# Changing a nanobody against a DUF2726 domain-containing protein

The target is a DUF2726 domain-containing protein from Alphaproteobacteria.

Target sequence: MNKSETRVFAALERAVSEESPRWRVMAQVSLGEILASPNEEAYRAINSKRVDFLLIDEAGMPLHAIEYQGAGHHQGSAAARDAVKREALRRAEIGYIEVMPGDTPSELKGLITKLVAKQKNGSILPA

Starting nanobody, numbered sequentially along the chain: DVQLVESGGGLVQPGGSLRLSCAASESISRGYLMAWYRQGPGEQRELVAVINSRGNTGYADSVKGRFTISRDNAKNMVYLLMSNLRPEDTAVYYCNRIGYRPWGQGTQVTVSS

Computed backbone of the complex, before any changes:
């Protein structure tokens, strides 16, 4: 991970610890580590693809892949977003979220808060 | 068709240690994120440790410094070494691949004086 990605990872870990401590964030996850492959050829095709960060829920399910926009540092890397990666994540019902270099820790926490609230999908219970 | 078998649980006194083992088929374990979970009475199953195919690990805050996840890819085995056990570690422990829905039977760990 580069320095910017390390900062984002730390902010995401802190946000998850505060907002949903049973969730886990992992860095630099290959698609082959989280997706089923029907054969060796399919495995090699997806195992070469990575997501910068992965949120995993308390039941052990991958929820969201988070990509740091600008991780490639070139215009070509933005245009080269991998259609295979996005489609594989879509088929697996894993969210695809992009974050920017300028996103603050507060904004990243807000993202996690929103995702946790959406996942619970319920009324607020009396105390 | 369940391809996961957890073992190594038992009754242990507080402060004790146990090593859990997970025998998994190659189709479940090879090259994947593997994890240990636990479920206490009346509680939801929670992830306690995760390990990727390269040996990088992650832990729940409640077990950091006490539990160690490891894997032996050649044997399709995943382990959880639990040290300095506490009564609140009492649970059924499950091993699984991240994102895989079928669960094994689990192995009971009971920490009691």
């Amino acid at each position: 991970m580069n320095k910017s990605e390390t900062r984002v990872f730390a902010a995401l870990e802190r946000a998850v610890s505060e907002e949903s401590p049973r969730w886990r964030v992992m860095a630099q996850v290959s698609l082959g580590e989280i997706l089923a492959s029907p054969n060796e050829e399919a495995y090699r095709a997806i195992n070469s693809k990575r997501v910068d960060f992965l949120l995993i829920d308390e039941a052990g399910m991958p929820l969201h892949a988070i990509e740091y926009q600008g991780a490639g540092h070139h215009q070509g890397s933005a245009a080269a977003r991998d259609a295979v990666k996005r489609e594989a994540l879509r088929r697996a019902e894993i969210g695809y979220i992009e974050v920017m270099p300028g996103d603050t820790p507060s904004e990243l926490k807000g993202l996690i808060t929103k995702l946790v609230a959406k996942q619970k999908n319920g009324s607020i219970l009396p105390a | 068709d369940v391809q996961l078998v957890e073992s190594g649980g038992g009754l242990v006194q507080p402060g004790g240690s146990l090593r859990l083992s997970c025998a998994a088929s190659e189709s479940i374990s090879r090259g994947y994120l593997m994890a240990w979970y636990r479920q206490g009475p009346g509680e939801q199953r929670e992830l306690v440790a995760v390990i990727n195919s390269r040996g990088n690990t992650g832990y729940a805050d409640s077990v950091k410094g006490r539990f160690t996840i490891s894997r032996d890819n050649a044997k399709n085995m995943v382990y959880l070494l639990m040290s300095n056990l506490r009564p609140e570690d009492t649970a059924v422990y499950y091993c699984n691949r991240i994102g895989y829905r079928p669960w094994g039977q689990g192995t009971q760990v009971t920490v009691s004086s």

All structures and binding effects described here are computed predictions rather than measurements.

## 1. L33Y and G99K

The binder's Leu33, in CDR1, rests against target Met26, Val29, Glu33 and Ile34, with a backbone hydrogen bond to Glu33. In CDR3, Gly99 hydrogen-bonds to target Gly60, backbone to backbone. Do L33Y and G99K make a better, worse or equivalent binder?

A worse one, by prediction, so the starting design remains the baseline. No reliable pose emerges. Tyrosine may crowd leucine's largely hydrophobic site, but either change could be responsible.

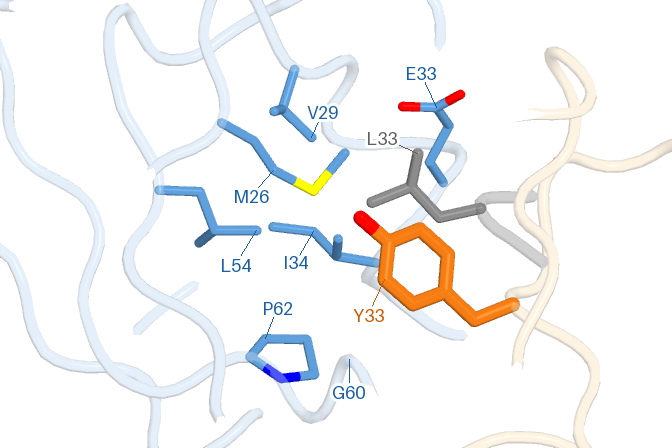
L33Y near target Met26, Val29, Glu33 and Ile34, with the old side chain gray, the new one orange and target residues blue. Here and below, any dashes link polar atoms that lie close in one sampled model; a bond that most other predictions lack is treated as absent in the text.

## 2. N52T

The binder's Asn52, in CDR2, lies against target Glu33. What binding outcome is expected from N52T?

Binding is likely impaired, and the baseline stays. The variant cannot be placed with confidence. Threonine branches close to the backbone, which may fit poorly beside Glu33.

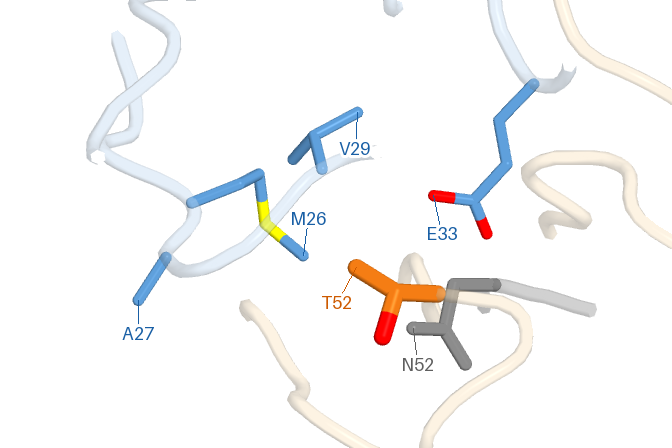
N52T near target Met26 and Glu33.

## 3. G31S and Y32N

In CDR1, Gly31 only brushes target Gly32, Glu33 and Tyr43, while the binder's Tyr32 lies against Gly32 and Glu33. Where should a variant with G31S and Y32N rank against the baseline?

Below it in predicted binding, so neither change is kept. Its pose is uncertain. Losing the broad aromatic ring could cost packing, though the serine's effect cannot be separated out.

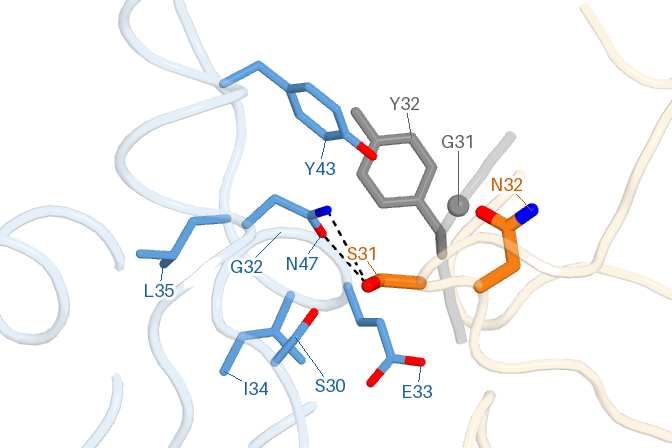
G31S and Y32N near target Gly32, Glu33 and Tyr43.

## 4. L33W

The binder's Leu33 sits among target Met26, Val29, Glu33 and Ile34. Is it true or false that L33W makes binding less tight?

True, as modelled, and leucine stays. No convincing complex forms. Tryptophan is hydrophobic too, so its bulk and rigid shape are the likelier problem.

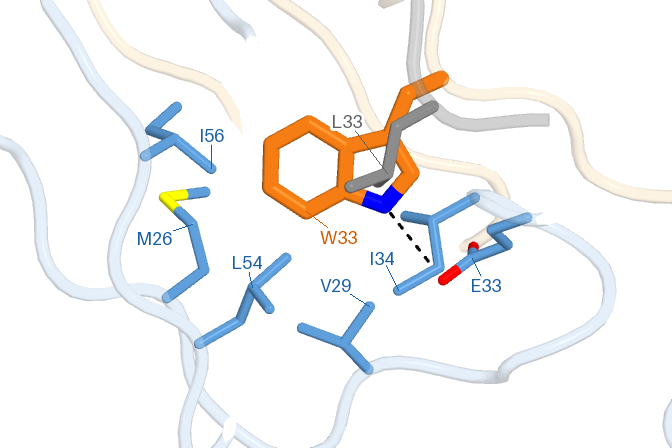
L33W near target Met26, Val29, Glu33 and Ile34.

## 5. R101N

The binder's Arg101, in CDR3, leans on Met61 in a target loop. How would R101N alter engagement with the target?

It is predicted to weaken engagement, and arginine is retained. With no dependable pose, the reason is tentative: asparagine lacks the long hydrocarbon stretch that arginine can lay against methionine.

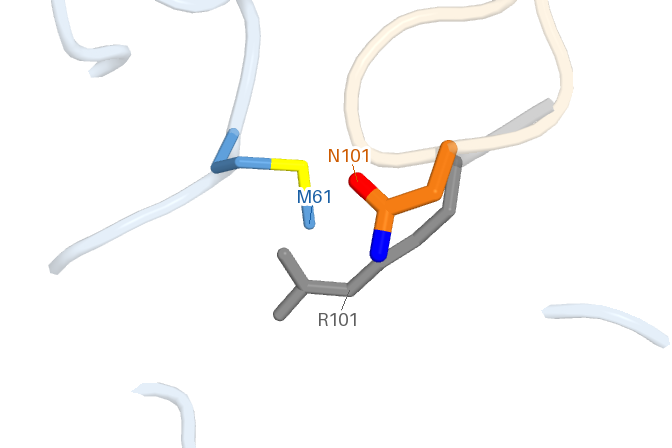
R101N, laid onto the baseline's pose, near target Met61.

## 6. N52D

The binder's Asn52 touches target Glu33. Does N52D impair binding?

Yes, the prediction is that it does, and the baseline stands. The variant finds no trustworthy pose. Aspartate nearly matches asparagine in shape, which suggests that its negative charge is repelled by Glu33.

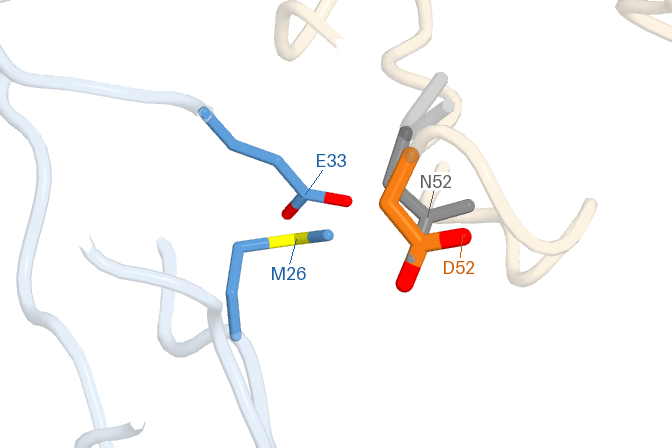
N52D near target Met26 and Glu33.

## 7. G99R

The binder's Gly99 bonds through its backbone to target Gly60. Does G99R give a better, worse or equivalent binder?

A better one is predicted, and it becomes the baseline. Arg99 keeps the Gly60 bond, lies along target Met61 and Pro62, and hydrogen-bonds to the backbone of target Ile34 and Ala92. Framework Leu47 also gains contact with target Glu58. Arginine probably suits this site because its long stem packs against the loop while its tip reaches backbone oxygens.

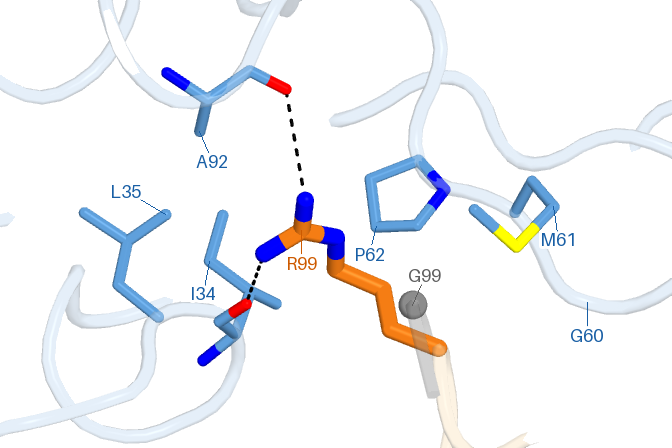
G99R near target Ile34, Gly60, Met61, Pro62 and Ala92.

## 8. G31N

In this baseline, the binder's Gly31 shares a backbone hydrogen bond with target Glu33. What is the expected outcome of G31N?

Binding is likely comparable, so glycine stays. Asn31 hydrogen-bonds to target Tyr43 instead, and trading one bond for another may leave little net gain.

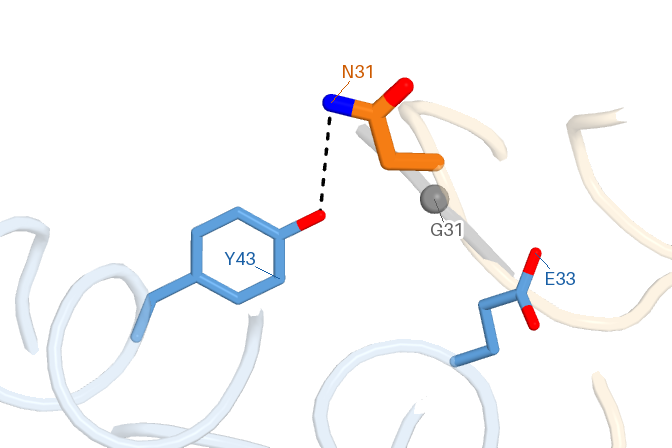
G31N near target Glu33 and Tyr43.

## 9. I98V and R99G

In CDR3, Ile98 rests on target Gly60 and Pro62. Arg99 bonds to the target backbone at Ile34, Gly60 and Ala92 and lines Met61 and Pro62. Where should a variant with I98V and R99G rank?

Below the baseline in predicted binding, and both changes are dropped. Val98 touches target Gly60 and Met61, while Gly99 merely grazes Met61. The binder's Leu33 loses its backbone bond to target Glu33, and framework Tyr37 trades packing on target Gly60 for a bond to Ala59's backbone. Given trial 7, removing arginine probably explains some of the decline; valine's share is unknown.

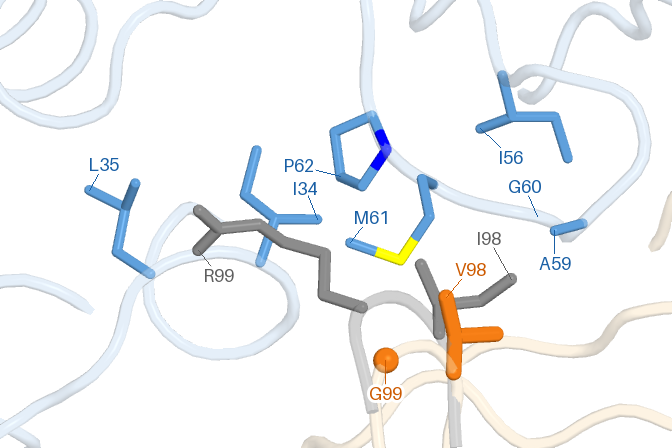
I98V and R99G near target Ile34, Gly60, Met61 and Pro62.

## 10. G58N and Y100F

Neither Gly58 in CDR2 nor Tyr100 in CDR3 makes lasting contact with the target. Is it true or false that G58N with Y100F makes binding less tight?

False; predicted binding is much tighter, and both changes join Arg99 in the baseline. Asn58 hydrogen-bonds to Glu13 on a target helix and to the backbone of Val25 on a strand, also packing against that valine. Phe100 still has no stable contact. The binder's Arg54 gains a salt bridge with target Glu33, while Leu33 and Leu47 lose contact with target Met26 and Glu58, respectively.

Asparagine's amide, able to donate and accept hydrogen bonds, plausibly provides a new anchor. Neither change is tried alone, however, so the credit belongs to the pair.

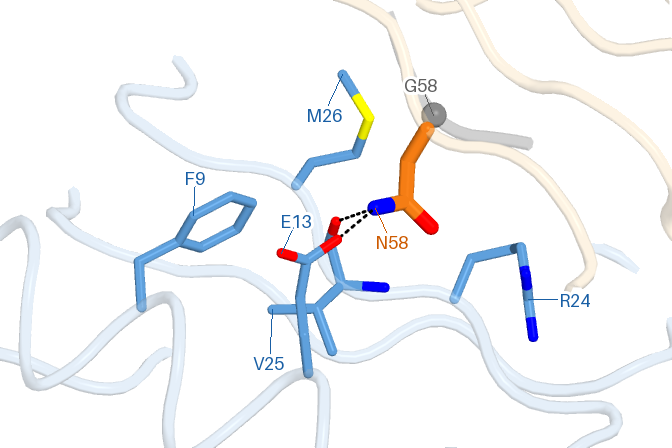
G58N near target Glu13, Arg24, Val25 and Met26.

## 11. G31N

The binder's Gly31 now only skims target Gly32 and Glu33. How would G31N alter engagement in this setting?

Modelled engagement is about the same, and the baseline holds. Asn31 again bonds to target Tyr43, but Arg54 loses its salt bridge with target Glu33, and Tyr37 its contact with target Ala59. These may offset the gain.

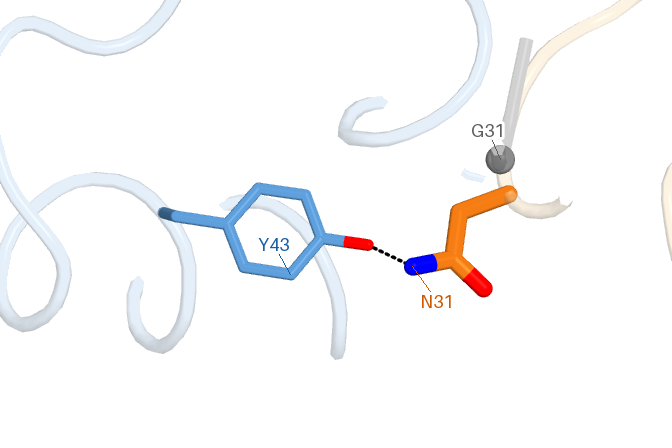
G31N near target Tyr43.

## 12. G31N and N52S

The binder's Gly31 lightly touches target Gly32 and Glu33, and Asn52 rests against target Met26 and Glu33. Do G31N and N52S together impair binding?

No; predicted binding is roughly intact, though neither change is adopted. Both new residues make only faint contact. The binder's Leu33 and Asn58 gain packing on target Met26 and Arg24, respectively, while Arg54 loses its bonds to target Gln28 and Glu33, and Tyr37 leaves target Ala59. Serine may be tolerated here because it has neither threonine's branch nor aspartate's charge, although those were tried on an earlier baseline.

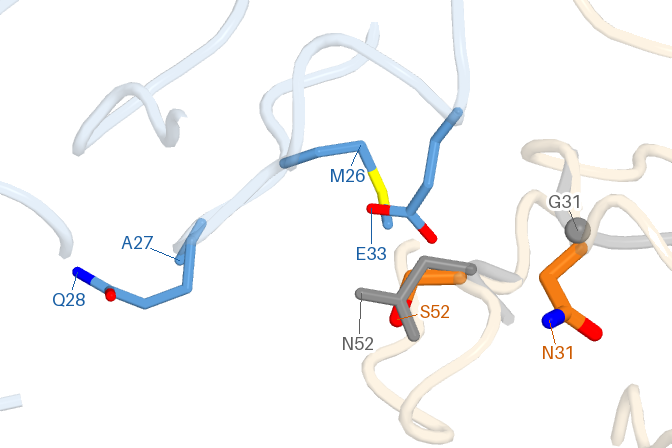
G31N and N52S near target Met26, Gln28 and Glu33.

## 13. I98Y

The binder's Ile98 nestles against target Ile56, Gly60 and Pro62. Is the I98Y variant a better, worse or equivalent binder?

Far worse, by prediction, so isoleucine stays. No credible pose is found. A long, rigid ring with a polar tip probably cannot fit this compact nonpolar site.

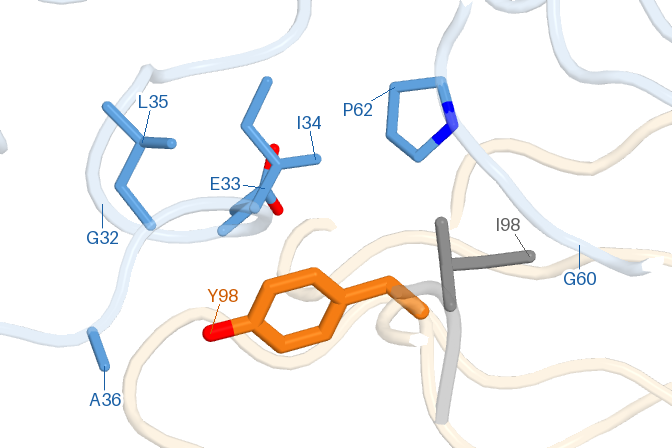
I98Y, laid onto the baseline's pose, near target Ile34, Gly60 and Pro62.

## 14. R54Y

In CDR2, Arg54 forms a salt bridge with target Glu33 and bonds to the backbone of target Gln28, but also sits near the positively charged target Arg50. What outcome is expected from R54Y?

Binding is likely comparable, and arginine remains. Tyr54 hardly touches Glu33. The binder's Asn56 gains a bond to target Ala27's backbone, while Tyr37 loses contact with target Ala59. The new bond and relief from charge repulsion may balance the losses.

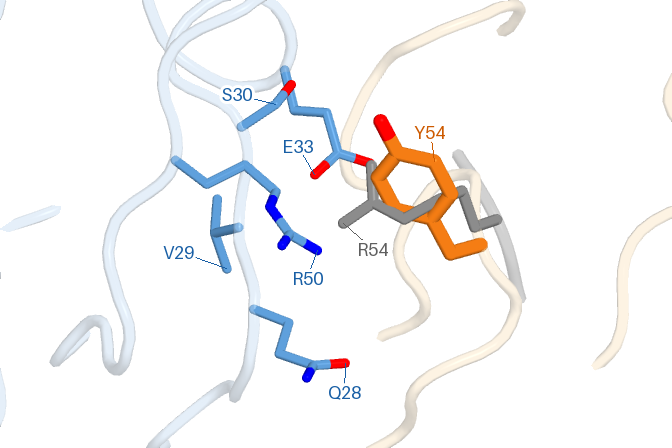
R54Y near target Gln28, Glu33 and Arg50.

## 15. L33Y

The binder's Leu33 now packs against target Glu33 and Ile34 and retains its backbone bond to Glu33. Where should L33Y on its own rank?

Far below the baseline in predicted binding, so it is discarded. The complex cannot be modelled reliably. Tyrosine alone is enough to do harm here, and, like tryptophan, it is probably too bulky.

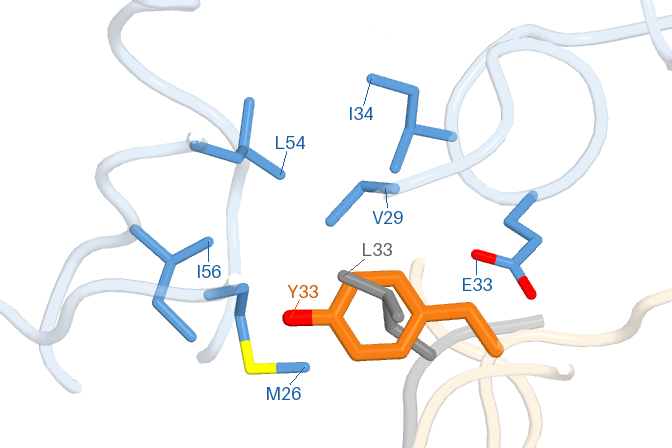
L33Y near target Met26, Val29, Glu33 and Ile34.

## 16. L33F and R54H

The binder's Leu33 contacts target Glu33 and Ile34, while Arg54 bonds to target Gln28 and Glu33 near Arg50. Is it true or false that L33F with R54H makes binding less tight?

True; predicted binding is much weaker, and the baseline is kept. Phe33 packs against target Met26, Val29, Glu33 and Ile56 but lacks the backbone bond to Glu33. His54 makes only glancing contacts. The binder's Tyr32, Val50 and Asn52 lose packing on target Glu33, Arg24 and Met26, respectively, though Leu47 gains a backbone bond to target Glu58. Earlier trials suggest that the ring at position 33 displaces its neighbors, but histidine may contribute.

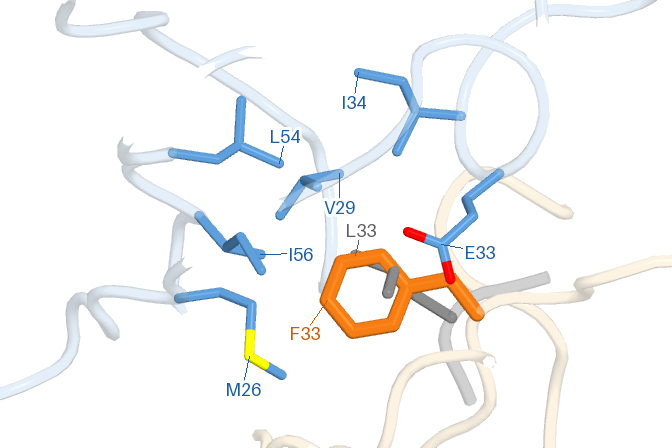
L33F and R54H, shown at position 33 near target Met26, Val29, Glu33 and Ile56.

## The resulting design

The best design comes from trial 10 and carries G58N, G99R and Y100F. It is predicted to bind far better than the starting nanobody, with moderate confidence in its interface.

Final sequence: DVQLVESGGGLVQPGGSLRLSCAASESISRGYLMAWYRQGPGEQRELVAVINSRGNTNYADSVKGRFTISRDNAKNMVYLLMSNLRPEDTAVYYCNRIRFRPWGQGTQVTVSS

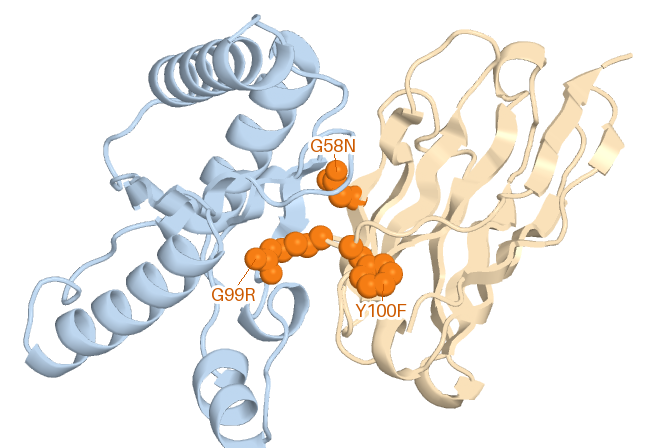
The whole final complex, with the target pale blue, the binder pale orange and side chains that differ from the start as orange spheres.

## What this target wants from a binder

Around the target's helical Glu33 and Ile34, the predictions favor leucine at binder position 33, with its backbone bond intact, supported by Tyr32 and hydrogen bonds from Ser53. Position 52 suits a small, neutral polar residue: asparagine, or possibly serine.

At the target loop from Gly60 to Pro62, they favor compact, hydrophobic Ile98, the reach and hydrogen bonding of Arg99, and the long side chain of Arg101. Near target Glu13 and Val25, they favor the amide of Asn58, seen only alongside Phe100.

Positions 31 and 54 look more forgiving, accepting asparagine and tyrosine, respectively, without a predicted gain. The predictions argue against aromatic rings at binder position 33, tyrosine at 98, threonine or aspartate at 52, and shortening Arg101 to asparagine.